Reading the interface of a minibinder, one variant at a time

The target is a Pseudonocardiaceae branched-chain amino acid aminotransferase/4-amino-4-deoxychorismate lyase, or possibly one domain of it: MALVNYGHFTSMRVDRGRVRGLARHLERLDRDARVVFGLGIAEDLVRAEIRRAIEGSTQPVYARANVFGPKFDPRVPEAEVEPDVVVTIGDLPPDDAPPLRVRTAGYQRDLPQVKHVGTFGLFYQRRIARKAGFDDALFVNPDGQVCEGSTWNICFLDGDKVVWPSAPVLPGIAMGLIQSGMNRSGLDYEVRPVAMSELSGFRAAFATNALSPVRPISVIDEVEYEVDEKAAARLRRSHDLTPEERV

The starting binder has 66 residues: SDDDFDEFEYVANIALLLAYKYQAENKDDDDDSRVVEIVIKKLGKGKYFVRLRTRNGKEIDFELVL

Predicted structure:
């Protein structure tokens, strides 16, 4: 039996039957399904499977919704396939991880707008970074622009202004929630190209994802950053302005 | 640290393989008998409870020891 590694997913924290940014998660799953399979996946199907999967579990929990094509045939990949979903529930990671130390890598995810299961390259680049004494890799595209990490988006502080790379990246749910919260609070940020040569000019850097919304980065290559917990807290508050949504 | 995430992803991948094996062994490929939910619970160091659940509610339980 061969695994056909063709599909996409989303990961989330579920607490008291609620998810922060649930609508964004479901919209991305539907959008990604249309890209990958030619047909979307119904929001109420995904909600129902999450609800059933979390029955009887002590929350909060980690939930991962994997979208796949039960009838996908790699010999006819152009055929439209009705997607289905598998929901996996497990323990959340501890929230006491230290600031990240990352190494730049010349890499760009295939189809960066989709959170697909083609993750070999992410783990291979992380492996290289870890063997070099870092925790993870930060990707730089062929144009020399900073993109994203293996499982996270990045932003920087230019003085007090938050800067997000505009290079093609995964539209992470946490990144979107932070930006939405900043807009509602009147906090300033930019989305623009970020060259590798600019890294030494930033005061601080943060990794974002759905499970760890804001994690300071202390090192990129040889550049050391301030671990600015007050700024991290402001970014977390912006993220949290979007209320949790019932599954 | 990140080791707990890596171990969970490893166990989740094993659980998906178990779901595929179950599907193949039951020779029933309709929507209602498909495994659509997986519950993983850490029981101790290197030990996990895994439950596969089909859309029509059948449960298959495993204990994994790494």
């Amino acid at each position: 039996m061969a695994l056909v590694n063709y599909g996409h997913f989303t990961s989330m924290r579920v607490d008291r039957g609620r998810v922060r940014g649930l609508a964004r998660h479901l919209e991305r799953l539907d959008r990604d399904a249309r890209v990958v399979f030619g047909l979307g996946i119904a929001e109420d199907l995904v909600r129902a499977e999450i609800r059933r999967a979390i029955e009887g579990s002590t929350q909060p929990v980690y939930a991962r919704a994997n979208v796949f094509g039960p009838k996908f045939d790699p010999r006819v990949p152009e055929a439209e396939v009705e997607p289905d979903v598998v929901v996996t529930i497990g323990d959340l990671p501890p929230d006491d991880a230290p600031p990240l130390r990352v190494r730049t890598a010349g890499y760009q995810r295939d189809l960066p707008q989709v959170k697909h299961v083609g993750t070999f390259g992410l783990f291979y680049q992380r492996r290289i970074a870890r063997k070099a004494g870092f925790d993870d890799a930060l990707f730089v595209n062929p144009d020399g622009q900073v993109c994203e990490g293996s499982t996270w988006n990045i932003c920087f502080l230019d003085g007090d202004k938050v800067v997000w790379p505009s290079a093609p990246v995964l539209p992470g749910i946490a990144m979107g929630l932070i930006q939405s919260g900043m807009n509602r609070s009147g906090l300033d940020y930019e989305v623009r190209p970020v060259a590798m040569s600019e890294l030494s000019g930033f005061r601080a850097a943060f990794a974002t994802n759905a499970l760890s919304p804001v994690r300071p980065i202390s090192v990129i290559d040889e550049v050391e950053y301030e671990v600015d917990e007050k700024a991290a807290a402001r970014l977390r508050r912006s993220h949290d302005l979007t209320p949790e949504e019932r599954v | 640290s990140d080791d707990d995430f890596d171990e969970f992803e490893y166990v989740a991948n094993i659980a998906l393989l178990l779901a595929y094996k179950y599907q193949a062994e039951n020779k029933d490929d309709d929507d209602d008998s498909r495994v659509v939910e997986i519950v993983i619970k850490k029981l101790g160091k290197g030990k996990y409870f895994v439950r596969l659940r089909t859309r029509n509610g059948k449960e298959i339980d495993f204990e994994l020891v790494l």

The site centres on the target's strands, with helices and loops alongside. The binder's first strand pairs with the backbone of target V87 and I89 and passes target E49, R52 and A53. Its first helix stretches from target P93, L211 and R215, across Y62 and V86, to L3.

Every structure and outcome here comes from computation, with nothing measured in an assay. Each variant is compared with the parent sequence, the best design up to that point, and mutations always name binder residues.

1. Q: What happens to binding when the binder carries L17A+K42N? A: Predicted binding stays about level, so the parent sequence stands. Binder L17 rests against target L3, and alanine gives up that contact, which suggests it contributes little. Position 42 only grazes target D91 with either side chain.

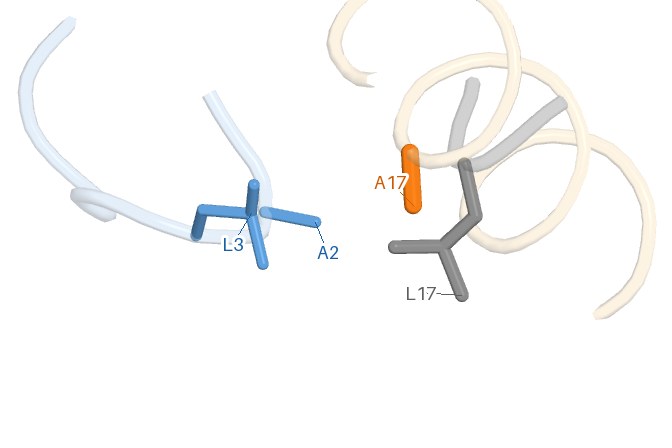
L17A beside target A2 and L3, with the old side chain gray, the new one orange and target residues blue. Only one of the repeated predictions is pictured each time, with dashes for its possible hydrogen bonds; the description keeps to bonds found in a majority of the models.

2. Q: Could you tell me whether K21R+K41E improves affinity? A: No, predicted affinity is steady, and neither mutation is kept. Binder position 21 has no lasting target contact before or after. Binder K41 only brushes target D91 at this stage, so reversing its charge probably has little to disrupt.

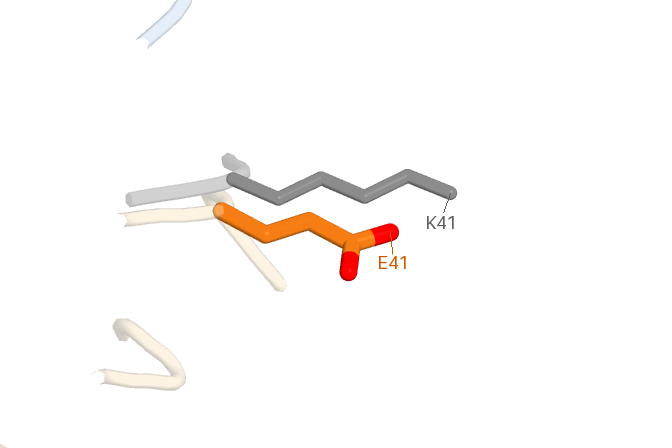
K41E, with no target residue near enough to be drawn.

3. Q: Would N13D be a gain or a loss for binding? A: A predicted gain, and this becomes the parent sequence. Binder N13 has no stable partner, whereas aspartate forms a salt bridge with target R64. Adding a negative charge at nearly the same size likely explains the benefit. Binder L16 also picks up target N66, although binder D6 loses its bridge to target R126.

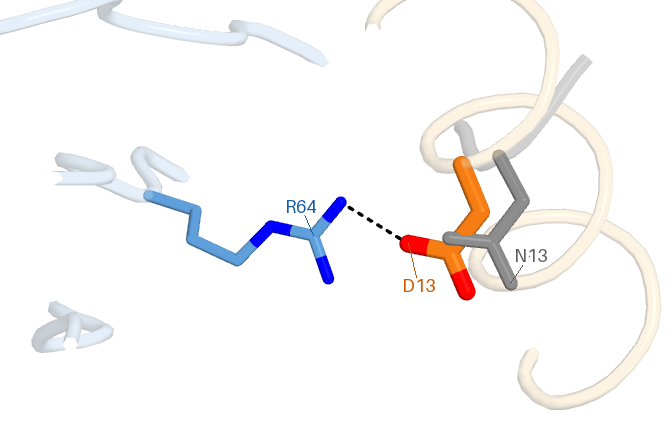
N13D beside target R64.

4. Q: How does binding respond to L16I+D29L? A: Modelled binding deteriorates, and the pair is dropped. Binder L16 lies against target N66 and V86, while isoleucine merely skims target R64. Branching nearer the backbone may spoil the fit, but binder position 29 also loses a faint contact with target K71, so the blame cannot be assigned.

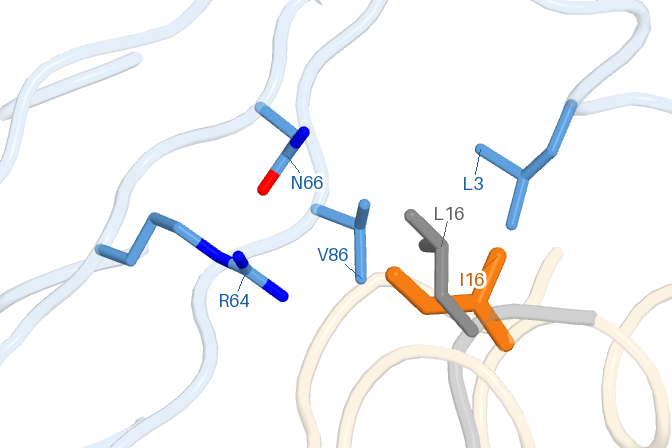
L16I with target L3, R64, N66 and V86.

5. Q: Does V36S+E37V improve affinity? A: Yes, predicted affinity improves, and both mutations carry forward. Binder S36 retains the backbone pairing with target V87 and adds hydrogen bonds to target E49 and R52. Binder V37 still lies on target R52 and A53, surrendering a salt bridge to the arginine but removing a negative charge near target E49. Either the new hydroxyl or the relief of repulsion could be responsible.

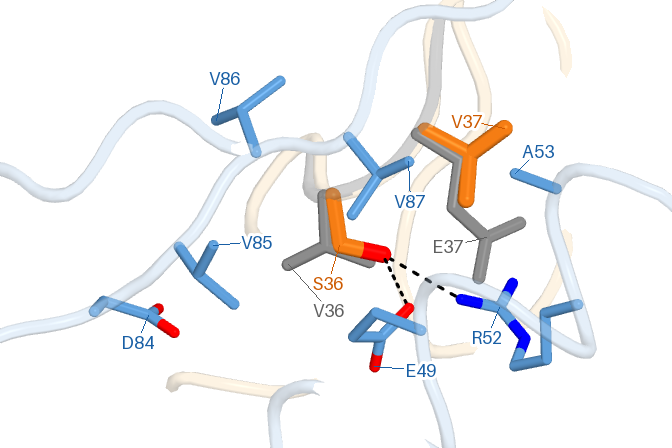
V36S+E37V with target E49, R52, A53 and D84 through V87.

6. Q: Is F8E a gain or a loss? A: A large predicted loss, so F8 stays. The binder's ring covers target Y62 and G90, whereas glutamate touches target P93 instead. The binder shifts, and its F5 leaves target Y62, P93 and L211. This patch appears to need a nonpolar partner, plausibly because a carboxylate is costly to shield from water.

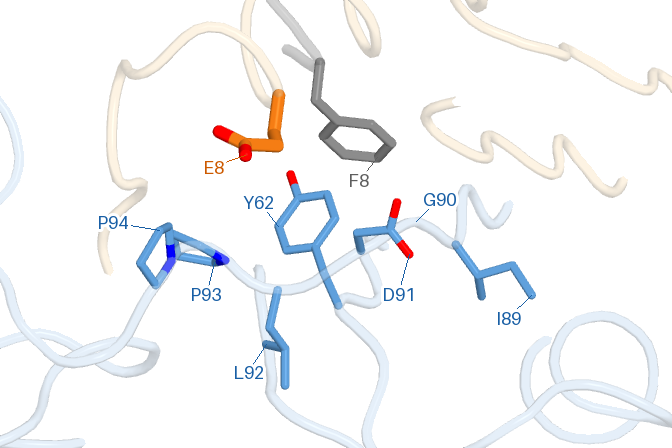
F8E with target Y62 and I89 through P94.

7. Q: What happens to binding with Y20L+R34M? A: It probably deteriorates in this prediction, and the parent sequence stands. Binder Y20 spans target A2, L3 and F68, but leucine reaches only L3. Binder M34 touches target F68 and D84, without arginine's salt bridge to D84 or its contact with target P70. Lost aromatic surface and lost charge pairing are both plausible costs.

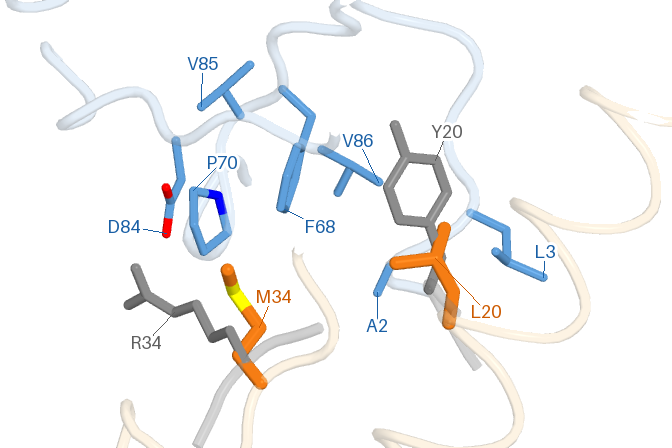
Y20L+R34M with target A2, L3, F68, P70 and D84 through V86.

8. Q: Can you say whether S1G+F8L improves affinity? A: Yes, computed affinity improves, giving a new parent sequence. Binder L8 keeps target Y62 and exchanges G90 for P93, while the binder's first residue moves from grazing target P94 to grazing D96 and A97. Binder D4, E9 and A12 gain contacts with target P93, Y62 and R64, respectively. The helix may settle better, through either mutation, and position 8 evidently needs no ring.

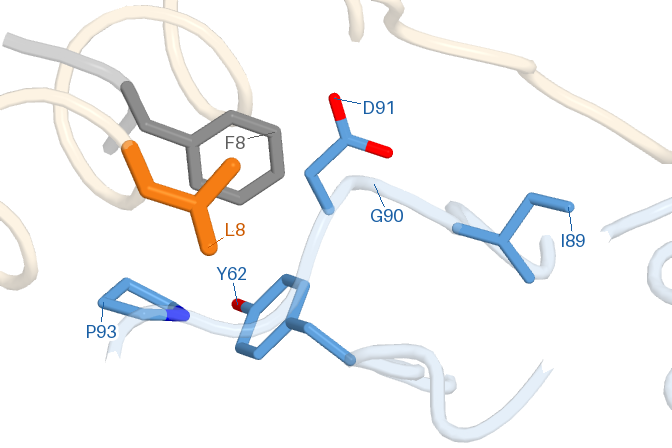
F8L with target Y62, I89, G90, D91 and P93.

9. Q: Would E9S+K41H be a gain or a loss? A: A large modelled loss, and neither is kept. Binder E9 hydrogen-bonds to target Y62 and forms a salt bridge with target R64, which the short serine scarcely reaches. Binder K41 now has a salt bridge with target D91, and histidine replaces it with a hydrogen bond. Losing both charge pairs together may explain the drop.

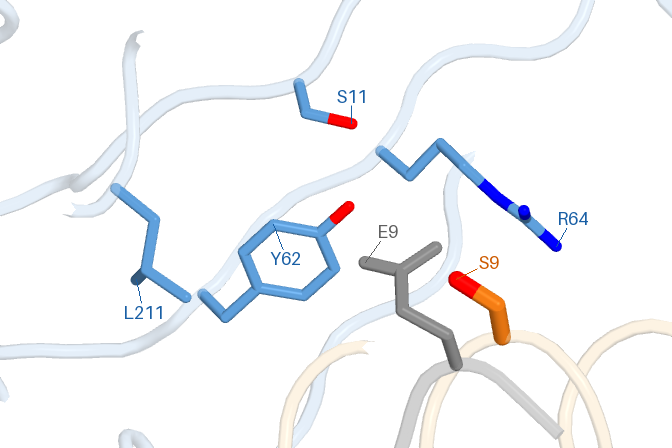
E9S with target S11, Y62, R64 and L211.

10. Q: What does D4E+F5L+V39I do to binding? A: Predicted binding improves, and all three carry forward. Binder L5 holds target P93 and L211 as phenylalanine does, but trades target L92 for Y62, while binder L8 moves from target P93 to G90. Binder positions 4 and 39 keep their partners, target P93 and I89. A snugger nonpolar fit is plausible, though no single mutation can be credited.

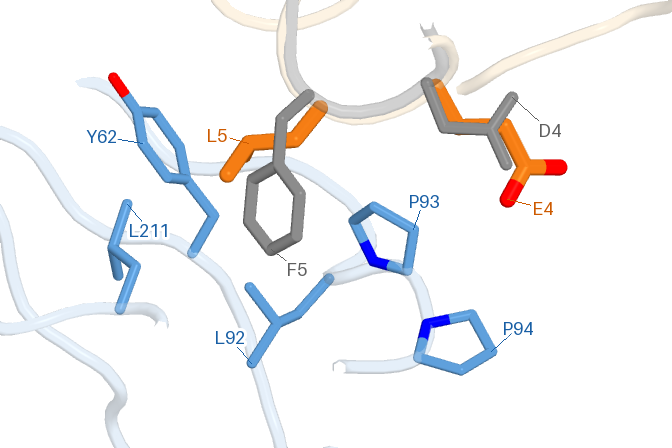
D4E+F5L with target Y62, L92, P93, P94 and L211.

11. Q: Does Y20F+K21Q+S36T improve affinity? A: No, expected affinity is about the same, so the parent sequence remains. Binder F20 keeps target L3 and F68, suggesting that tyrosine's hydroxyl is dispensable. Binder T36 preserves serine's hydrogen bond to target E49 and adds one to target R52. Binder position 21 stays at the fringe, near target M1 instead of L3.

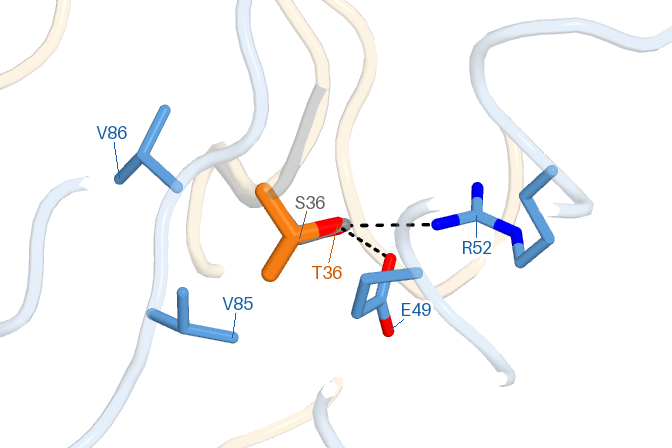
S36T with target E49, R52, V85 and V86.

12. Q: Is K21Q alone a gain or a loss? A: Neither, in the prediction, and it is not kept. Lysine and glutamine both make only glancing contact with target L3, so the charge here seems unimportant.

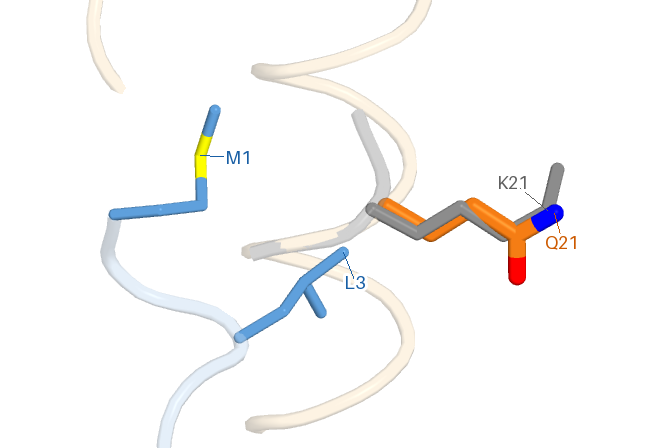
K21Q with target M1 and L3.

13. Q: What happens to binding with L5I+V37W+K41H? A: Modelled binding deteriorates, and the set is dropped. Binder I5 keeps target P93 but loses Y62 and L211, and binder H41 replaces the salt bridge to target D91 with a hydrogen bond. Binder W37 adds packing and hydrogen bonds with target E49, yet binder S36 loses its own bond there. The tryptophan's new contacts apparently cannot offset the losses.

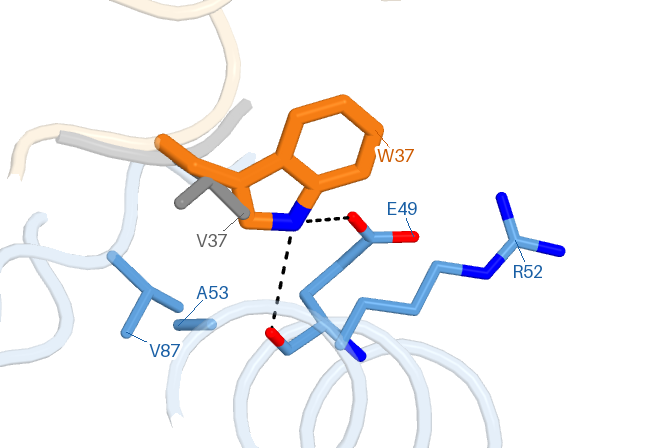
V37W with target E49, R52, A53 and V87.

14. Q: Could you tell me whether D2E+D13Q+I40S improves affinity? A: No, predicted affinity drops sharply, and the parent sequence stands. Binder E2 loses aspartate's salt bridge to target R215, and neutral Q13 loses the one to target R64. Binder S40 gives up isoleucine's packing on target T88 and backbone pairing with I89. The binder shifts position, probably because several anchors go at once.

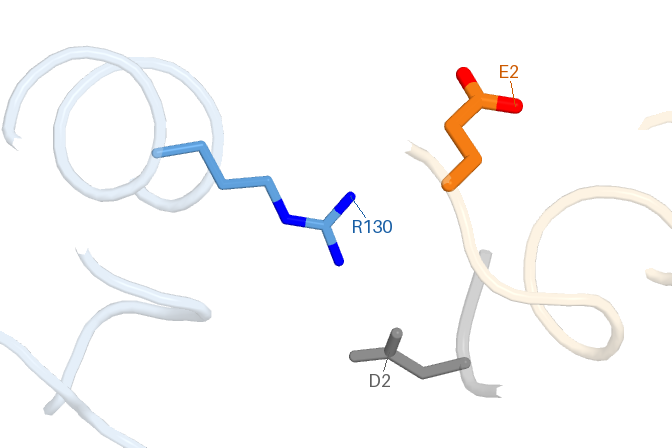
D2E near target R130, with the old binder laid onto the new pose.

15. Q: Would I39K+R53I be a gain or a loss? A: Neither, as computed, so the pair is not kept. Binder K39 maintains isoleucine's contact with target I89, adds target A53, and hydrogen-bonds to the backbone of target A53 and E55. These additions may offset a cost of the longer, charged side chain. Binder position 53 hardly meets target R52 either way.

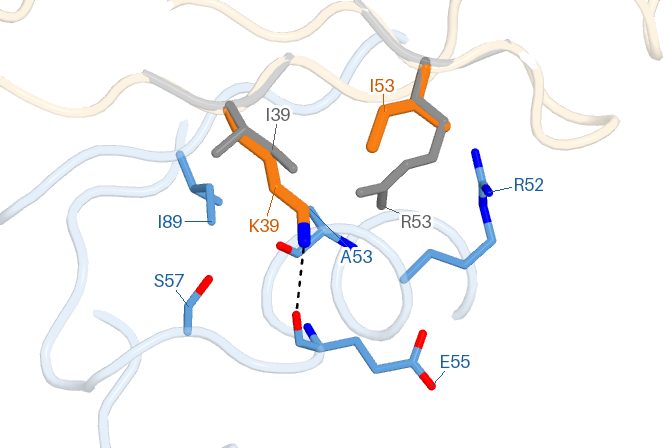
I39K+R53I with target R52, A53, E55, S57 and I89.

16. Q: How does binding respond to I39K alone? A: Predicted binding deteriorates greatly, and I39 stays. This time lysine only grazes target I89 and lacks those backbone hydrogen bonds, while binder S36 loses its bond to target E49. Lysine therefore seems tolerable only alongside R53I, perhaps because that removes another positive charge from the binder, though the contacts do not establish why.

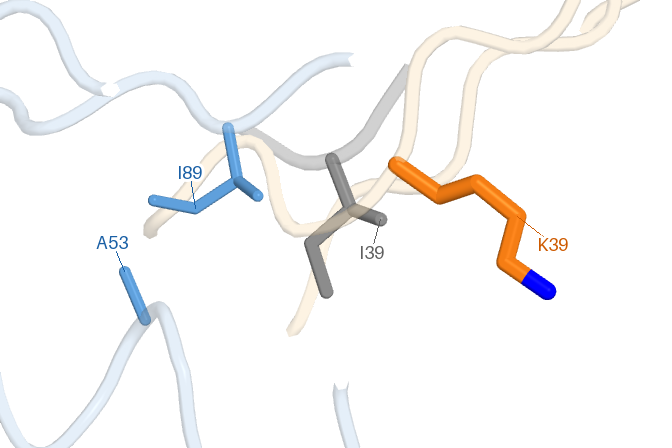
I39K with target A53 and I89.

17. Q: Does E9N+K42P+R55Y improve affinity? A: No, modelled affinity falls steeply, and none is kept. Binder N9 hydrogen-bonds to target Y62, where glutamate packs, and binder P42 lies closer against target D91. Binder Y55 offers a backbone hydrogen bond to target R52 but forfeits arginine's salt bridges to target E49 and D84. Those may matter, as may the lost charge at position 9 or proline's strain on a strand.

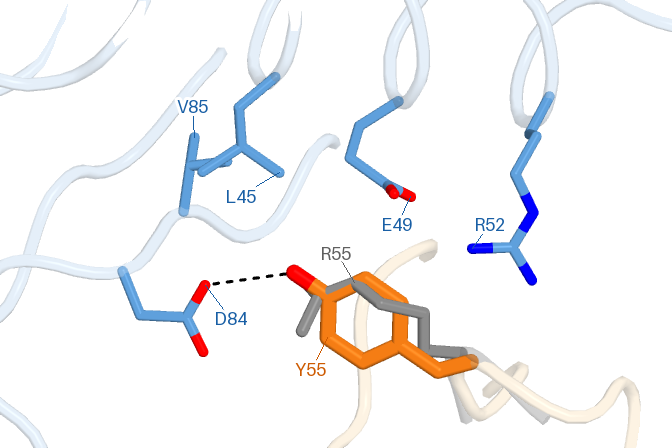
R55Y with target L45, E49, R52, D84 and V85.

18. Q: Is K21M+R34S+R55N a gain or a loss? A: A predicted loss, leaving the parent sequence in place. Binder S34 loses arginine's contacts with target P70 and D84, and binder N55 only brushes target E49, with both its salt bridges gone. Binder M21 loses just a faint contact with target L3, so removing the arginines from this acidic patch is the likelier cause.

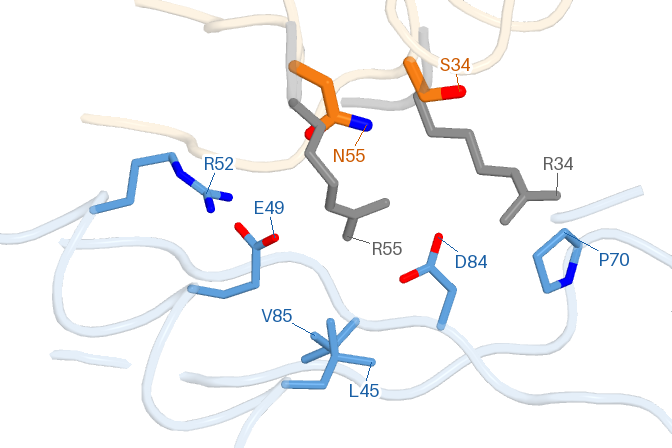
R34S+R55N with target L45, E49, R52, P70, D84 and V85.

The best design is variant 10, which carries S1G+D4E+F5L+F8L+N13D+V36S+E37V+V39I and is predicted, with a confidently modelled interface, to bind far better than the start: GDDELDELEYVADIALLLAYKYQAENKDDDDDSRVSVIIIKKLGKGKYFVRLRTRNGKEIDFELVL

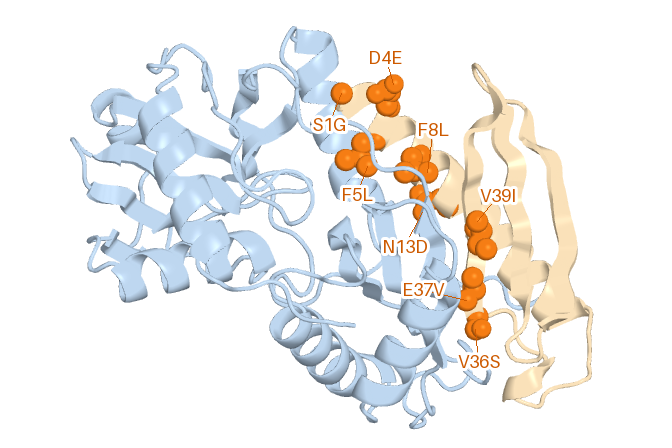
The final complex, with the target pale blue, the binder pale orange and side chains that differ from the start as orange spheres.

On the binder's helix, the predictions favor leucines at 5 and 8 against target Y62, P93, L211 and G90, and aspartate at 13 facing target R64. They also favor keeping binder D2 by target R215, E9 by Y62, L16 on N66 and V86, and an aromatic residue at 20 on L3 and F68.

Along the binder's strand, they favor backbone pairing with target V87 and I89, a small hydroxyl side chain at 36 for target E49, valine at 37 on target R52 and A53, and isoleucines at 38 to 40. Binder R34 and R55 complement target D84 and E49, and binder K41 pairs with target D91, although it seems dispensable early on.

The clearest things to avoid are glutamate at binder position 8 and lysine at 39 on its own. Isoleucine at 5 or 16, shorter neutral residues at 9 and replacements for either arginine also accompany predicted losses, but only in combinations, so those cautions are less certain.